The target was an acyl-CoA thioesterase from Bacillota, one of the enzymes that cut the thioester bond in acyl-CoA molecules. The sequence used may be a single domain of it.

Target sequence: MDTIDTTVSVRYAETDQMGVVYYANYLVFFEVGRNVYFNSIGSSYVDMEREGVYFPVIESHCVYRHPARYGDNIVIKTAVAGMKPTRVKIVYEILRSKDNLLLAQGYTEHAFMSKEGRPLNISKTHPHVWEKLKKVVS

The binder was a minibinder of 89 residues, and this was the design from which the work began.

Starting design: MDPEDEAADAALRELERNPGRLRVRFSNPTRLAIAVLRYFRARGARLESHHATHHLIVQDFRDRRGNRRRVRLRIDFGGDIEIEVSLIR

Two parts of the binder met the target. Strand 2 ran alongside the target strand from Ile58 to Tyr64, and the two were joined backbone to backbone: binder Glu48 with target Tyr64, binder His50 with target Cys62, and binder Ala52 with target Ser60. Side chains of the same binder strand added to this. Leu47 and His50 packed against target Tyr23 and Tyr64, Ser49 against target Val63, and His51 hydrogen-bonded to target Glu59. Next in the chain, binder Thr53 also rested on Glu59.

Helix 2 of the binder covered the target's pair of tyrosines, Tyr22 and Tyr23. Binder Ile34 and Leu37 packed there, while binder Arg41 formed a salt bridge with target Asp16.

Nobody measured binding for any of these proteins; the structures and the effects described are all computed by a structure prediction model. Each variant below was compared with the template, meaning the best-ranked design up to that point.

## Variant 1: R41N, E48M, A52N

One substitution fell in helix 2 and two in strand 2. Arg41 held the salt bridge to target Asp16. Glu48 and Ala52 were both backbone partners of the target strand, at Tyr64 and Ser60.

The variant ranked worse, and the template stayed as it was. The model could not place this binder with confidence, so no new contacts can be described. One likely factor is charge: asparagine is neutral and cannot replace arginine in a salt bridge. The three changes came together, however, and their shares cannot be separated.

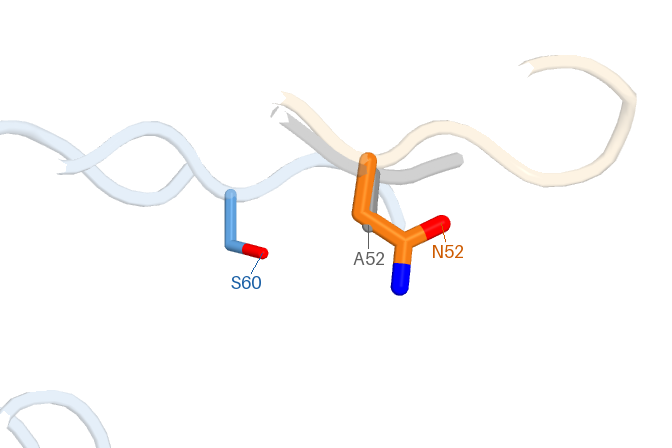
Close-up of A52N, with the old side chain in gray, the new one in orange and the target's Ser60 in blue. These views use one predicted model apiece and draw its polar contacts as dashes; the description keeps to bonds found in a majority of the models.

## Variant 2: R46W

This single substitution sat in strand 2, just before the stretch that paired with the target. Arg46 made no lasting contact with the target.

The variant ranked better, and Trp46 became part of the template. The new side chain had no lasting contact with the target either, so the interface does not explain the gain. Because nothing else changed, the gain does belong to this substitution.

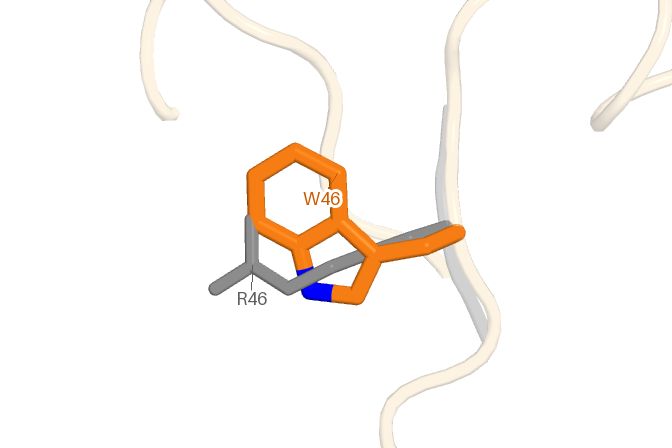
Close-up of R46W, where no target residue is close enough to be drawn.

## Variant 3: A33H, R41L, A52N

Ala33, in helix 2, only grazed target Tyr23. Arg41 still held its salt bridge to target Asp16, and Ala52 its backbone pairing with target Ser60. Leucine at 41 would give up the charge, and A52N appeared for a second time.

The variant ranked about the same as the template, which was kept. His33 gained a hydrogen bond to target Tyr23, Leu41 had no stable partner, and Asn52 kept the backbone pairing with Ser60. The new hydrogen bond may have offset the lost salt bridge, though this is only an inference from a combined change.

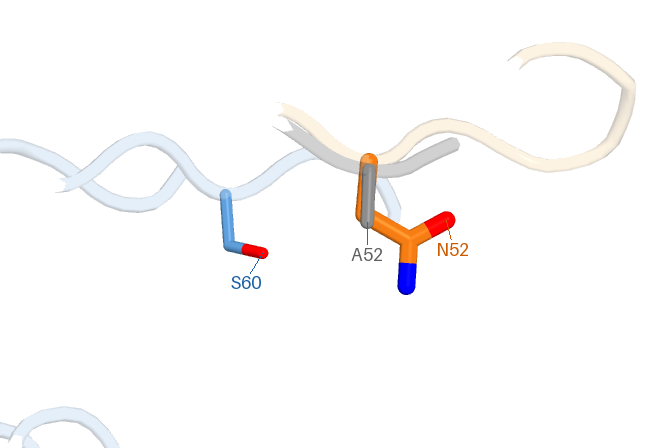
Close-up of A52N, with the target's Ser60 drawn.

## Variant 4: I34F, R41S, H51A

Ile34 packed on target Tyr23 from helix 2, and Arg41 paired with target Asp16. In strand 2, His51 lay against target Glu59 and His61 and hydrogen-bonded to both.

The variant ranked worse, and the template was unchanged. Its pose was too uncertain for contacts to be read. Alanine has no polar group with which to replace histidine's hydrogen bonds, and serine has no charge for Asp16, so lost polar contacts are a reasonable suspicion. I34F cannot be judged separately.

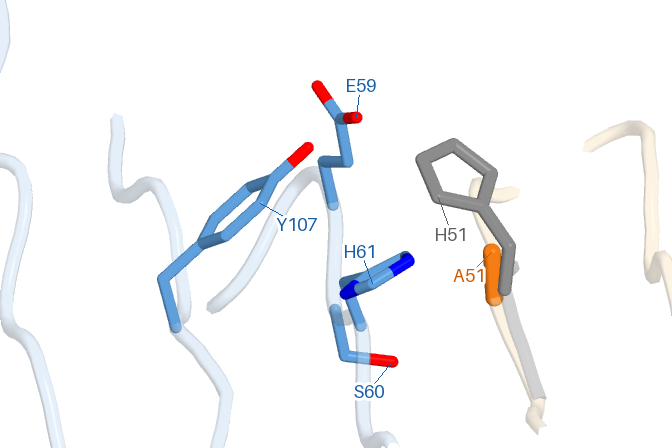
Close-up of H51A, with the target's Glu59, Ser60, His61 and Tyr107 drawn.

## Variant 5: D2S, E48L, A52I

Asp2 lay in the loop at the start of the binder, away from the target. Glu48 and Ala52 were again the backbone partners of target Tyr64 and Ser60, this time exchanged for two greasy residues.

The variant ranked worse, and the template stayed. Once more the model offered no trustworthy placement. Nothing here shows whether the strand substitutions or the distant D2S did the harm.

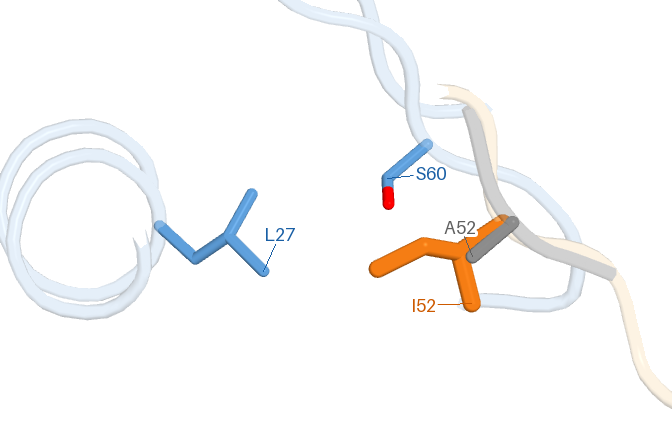
Close-up of A52I, with the target's Leu27 and Ser60 drawn.

## Variant 6: F26E, I34D, H50D

Phe26 was in a loop and did not engage the target. Ile34 packed on target Tyr23. His50 packed on target Tyr23 and Tyr64, and its backbone bonded to target His61 and Cys62. All three substitutions introduced an acidic side chain.

The variant ranked better, and all three were carried forward. Asp50 kept both backbone links and its packing on Tyr64, lost its contact with Tyr23, and gained a hydrogen bond to Tyr64. Asp34 merely brushed Tyr22, and Glu26 touched nothing. The hydrogen bond between binder His51 and target His61 was lost. An acid can hydrogen-bond with a tyrosine, which may account for part of the gain, but the three were never separated.

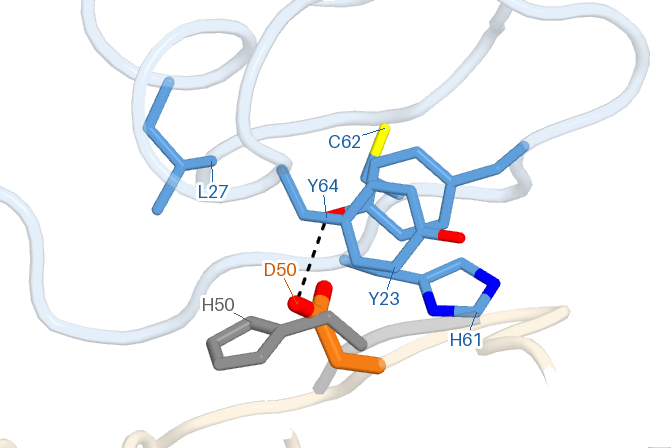
Close-up of H50D, with the target's Tyr23, Leu27, His61, Cys62 and Tyr64 drawn.

## Variant 7: D2S

This substitution, seen earlier in company, was now made alone. Asp2 was still in the opening loop and still clear of the target.

The variant ranked worse, so Asp2 was retained. Ser2 did not reach the target either, and the contacts offer no explanation. The result does show that a position outside the interface can matter to the prediction, and it makes D2S a plausible contributor to the poor showing of variant 5.

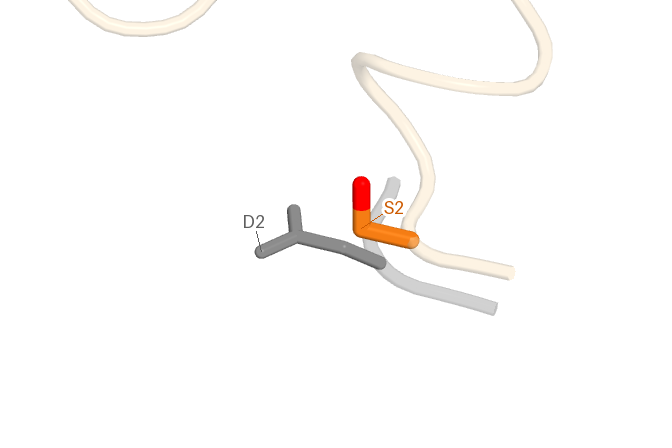
Close-up of D2S, where no target residue is close enough to be drawn.

## Variant 8: E48S, H51F, A52G

All three substitutions were in strand 2. Glu48 and Ala52 paired through their backbones with target Tyr64 and Ser60, and His51 hydrogen-bonded to target Glu59 while packing on Glu59 and His61.

The variant ranked far worse, and the template held. No reliable pose emerged. Phenylalanine is aromatic like histidine but cannot make its side-chain hydrogen bond, so H51F may have cost the link to Glu59. Glycine at 52 may also have hurt, since it makes a strand more flexible.

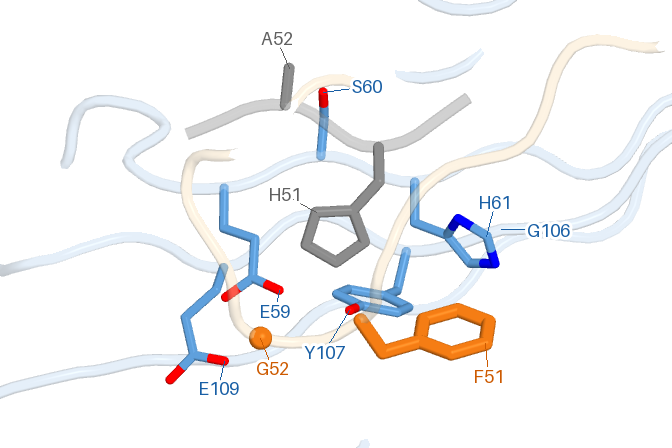
Close-up of H51F and A52G, the variant laid onto the earlier design's pose, with the target's Glu59, Ser60, His61, Gly106, Tyr107 and Glu109 drawn.

## Variant 9: E48S, S49T, D50G, T53N

Four substitutions fell in or just after strand 2. Glu48 paired with target Tyr64, Ser49 packed on target Val63, and Thr53 rested on target Glu59. Asp50 had backbone bonds to target His61 and Cys62, along with its side-chain contacts to Tyr64.

The variant ranked far worse, leaving the template in place. The binder could not be positioned with confidence. Glycine has no side chain with which to keep the hydrogen bond to Tyr64, a likely loss among four simultaneous changes.

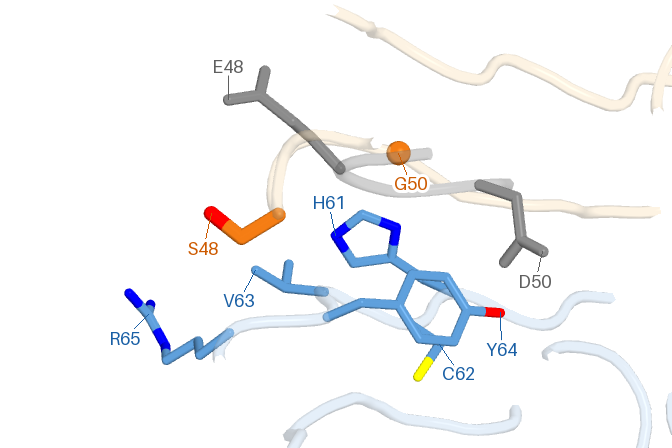
Close-up of D50G and E48S, the variant laid onto the earlier design's pose, with the target's His61, Cys62, Val63, Tyr64 and Arg65 drawn.

## Variant 10: D9E, A35V, S49T, R64A

Only one of these four positions met the target: Ser49, packed on Val63. Asp9 in helix 1, Ala35 in helix 2 and Arg64 in a loop had no stable contact with it.

The variant ranked far worse, and none of the four was kept. The predicted pose was again unreliable. The earlier contacts do not say which substitution was responsible, and S49T had still not been tried alone.

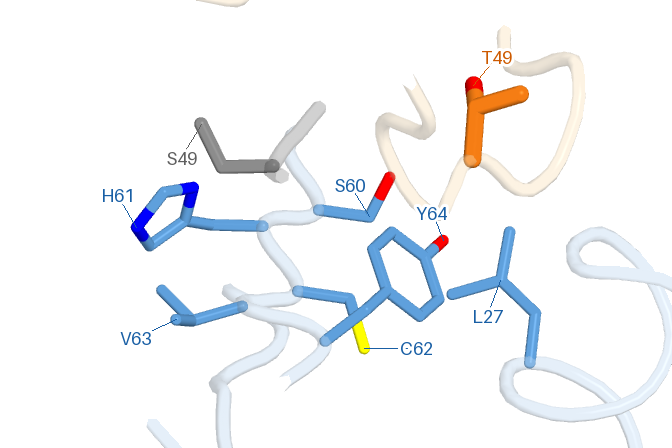
Close-up of S49T, the variant laid onto the earlier design's pose, with the target's Leu27, Ser60, His61, Cys62, Val63 and Tyr64 drawn.

## Variant 11: P3I, D34I, D50H

Two of these substitutions restored residues from the starting design. Asp34 only skimmed target Tyr22, while Asp50 hydrogen-bonded to target Tyr64 as well as making its backbone bonds. Pro3, in helix 1, was away from the target.

The variant ranked worse, so both aspartates stayed. Ile34 packed on Tyr23 again, His50 packed on Tyr23 and Tyr64, and the bond between binder His51 and target His61 returned. Greater packing did not bring a better rank. The loss of the polar contact with Tyr64 is a possible reason, although P3I clouds the comparison.

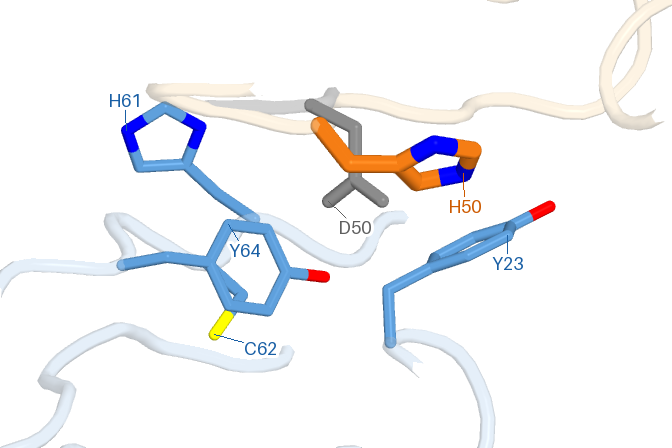
Close-up of D50H, with the target's Tyr23, His61, Cys62 and Tyr64 drawn.

## Variant 12: L37V, L47V, E48Y

Leu37 packed on target Tyr23 from helix 2, and Leu47 packed on target Tyr23 and Tyr64 from strand 2. Glu48 supplied its usual backbone pairing with Tyr64.

The variant ranked far worse, and the template was retained. No dependable pose was found. Valine is smaller than leucine and may have covered the tyrosines less well, but the bulky tyrosine at 48 arrived in the same step.

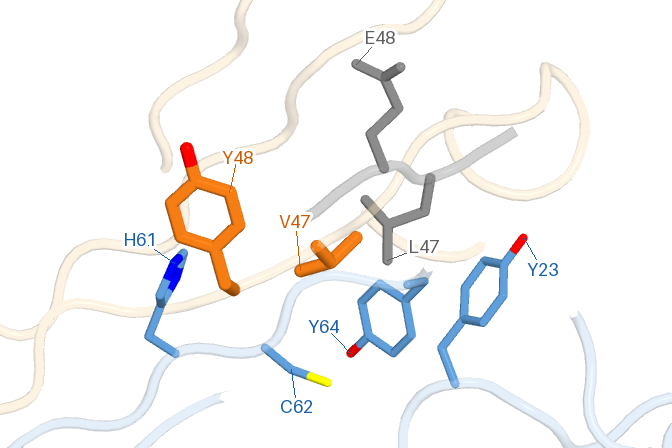
Close-up of E48Y and L47V, the variant laid onto the earlier design's pose, with the target's Tyr23, His61, Cys62 and Tyr64 drawn.

## Variant 13: E48F, S49W, T53K

Glu48 paired with target Tyr64, Ser49 lay against target Val63, and Thr53 packed on target Glu59. Two large aromatics and a lysine took their places.

The variant ranked far worse, with no change to the template. The binder's placement was too doubtful to interpret. Tryptophan is far larger than serine, so crowding near Val63 is a fair guess. Lysine's charge is opposite to that of Glu59, yet this brought no visible rescue.

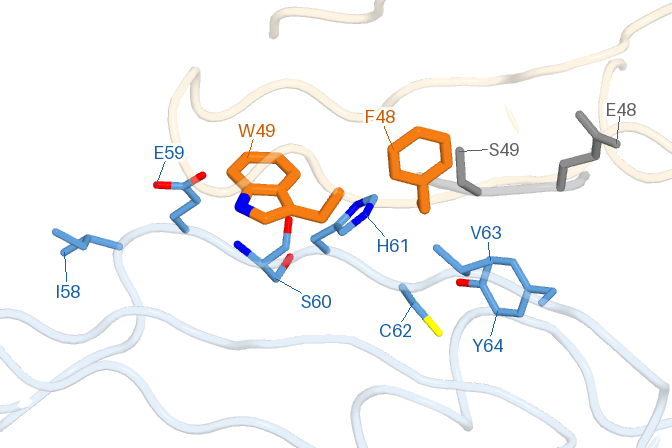
Close-up of S49W and E48F, the variant laid onto the earlier design's pose, with the target's Ile58, Glu59, Ser60, His61, Cys62, Val63 and Tyr64 drawn.

## Variant 14: R38Y, R41A, D50I

Arg38, in helix 2, just reached target Tyr22. Arg41 held the salt bridge to Asp16, and Asp50 combined its backbone bonds with a hydrogen bond to Tyr64.

The variant ranked far worse, and the template stood. Here the pose could be read. Tyr38 touched Tyr22 as lightly as before, Ala41 contacted nothing steadily, and Ile50 kept the backbone bonds and packed on Tyr23 and Tyr64. The salt bridge and the side-chain hydrogen bond were both gone, and their joint loss is the likeliest reason.

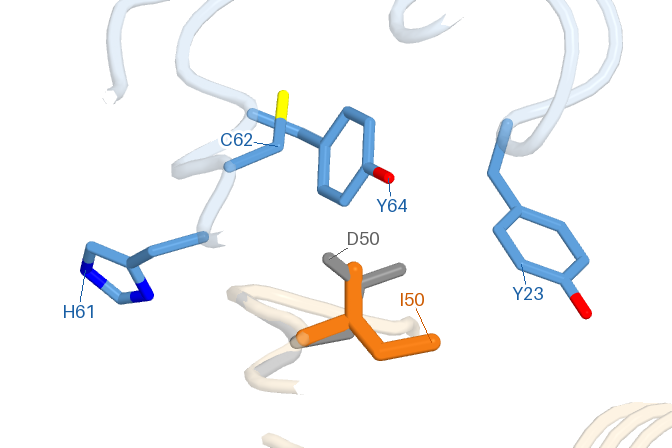
Close-up of D50I, with the target's Tyr23, His61, Cys62 and Tyr64 drawn.

## Variant 15: E48L, A52I, H54A, L87P

E48L and A52I returned, now without D2S. Glu48 and Ala52 still paired with target Tyr64 and Ser60. His54, in the loop after strand 2, packed on target Ile58, and Leu87 in strand 5 was remote from the target.

The variant ranked better, and all four substitutions entered the template. Leu48 and Ile52 kept their backbone pairings, Ala54 scarcely met Ile58, and Pro87 remained remote. Since those pairings come from the backbone, they can survive a change of side chain. Which substitution brought the gain is unresolved.

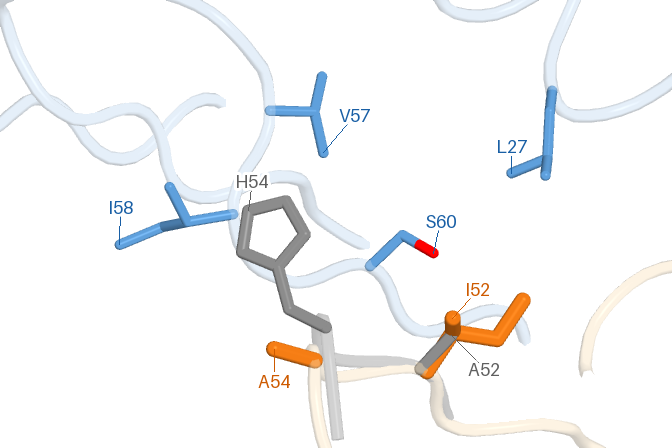
Close-up of A52I and H54A, with the target's Leu27, Val57, Ile58 and Ser60 drawn.

## Variant 16: A7M, E16H, R41F

Ala7 and Glu16 were in helix 1, away from the target. Arg41 now packed on target Tyr23 besides its salt bridge to Asp16.

The variant ranked worse, so Arg41 stayed. Phe41 kept the packing on Tyr23 but, being uncharged, could not keep the salt bridge. That loss may explain the result, though the two helix 1 changes could also have contributed.

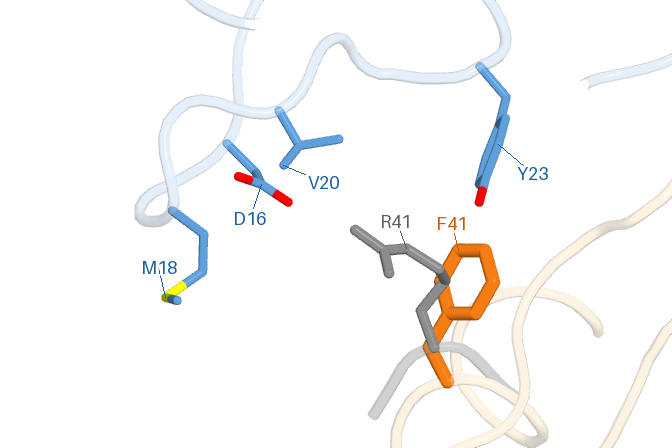
Close-up of R41F, with the target's Asp16, Met18, Val20 and Tyr23 drawn.

## Variant 17: L37A, R41F, D80V

R41F was tried again, this time beside a smaller residue at 37. Leu37 packed on target Tyr23, Arg41 had its salt bridge and its packing on Tyr23, and Asp80 in strand 5 did not touch the target.

The variant ranked better, and its three substitutions joined the template. Phe41 packed on both Tyr22 and Tyr23, Ala37 still met Tyr23, and Val80 remained uninvolved. Binder Asp34 now hydrogen-bonded to both tyrosines. The smaller alanine may have left more room for the phenylalanine, but D80V was changed too.

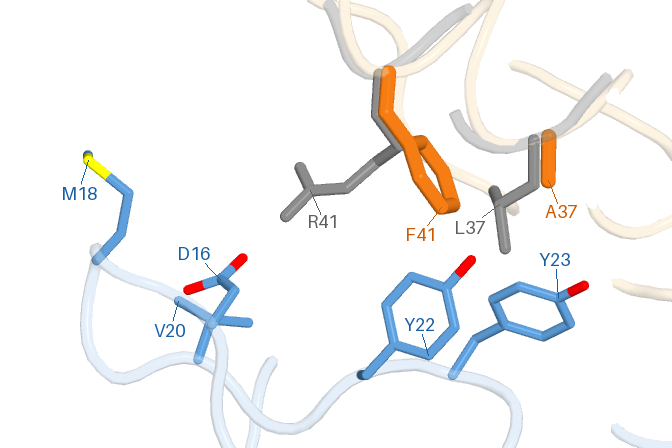
Close-up of R41F and L37A, with the target's Asp16, Met18, Val20, Tyr22 and Tyr23 drawn.

## The final design

The last variant was the best overall, and it ranked far better than the starting design.

Final design: MDPEDEAADAALRELERNPGRLRVRESNPTRLADAVARYFFARGAWLLSDHITAHLIVQDFRDRRGNRRRVRLRIDFGGVIEIEVSPIR

Its predicted interface was confident. Trp46, which had no stable partner when it was introduced, now hydrogen-bonded to the backbone of target Tyr64 and packed on Tyr64, His66 and Pro67.

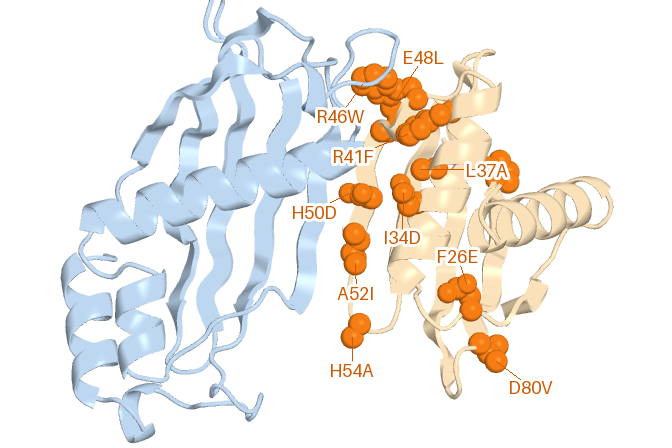
The whole final complex, with the target in pale blue, the binder in pale orange and the side chains that differ from the start as orange spheres.

## What this target wants from a binder

The predictions favored a binder strand paired with target residues Ser60 to Tyr64, and a helix over Tyr22 and Tyr23. In the strand, positions 48, 50 and 52 carried the backbone pairing. Leucine at 48 and isoleucine at 52 belonged to a better-ranked variant, whereas serine, tyrosine and phenylalanine at 48, and glycine at 52, appeared only in variants that ranked far worse.

At 50, aspartate was favored for its added bond to Tyr64; glycine, histidine and isoleucine all accompanied losses. Keeping leucine at 47, serine at 49, histidine at 51 and threonine at 53 was the safer course, though none of these was tested alone. Tryptophan at 46 has the clearest support, because it was changed by itself.

In the helix, the predictions favored aspartate at 34 and an aromatic at 41 with a small alanine at 37. Phenylalanine at 41 ranked worse without that alanine, so the setting seems to matter. Asparagine, serine and alanine at 41 came with losses, while leucine roughly broke even alongside A33H.

What to avoid, on this evidence, is trading polar contacts with the tyrosines for more grease, crowding position 49, or assuming that distant residues are free to change: D2S alone was enough to lower the rank.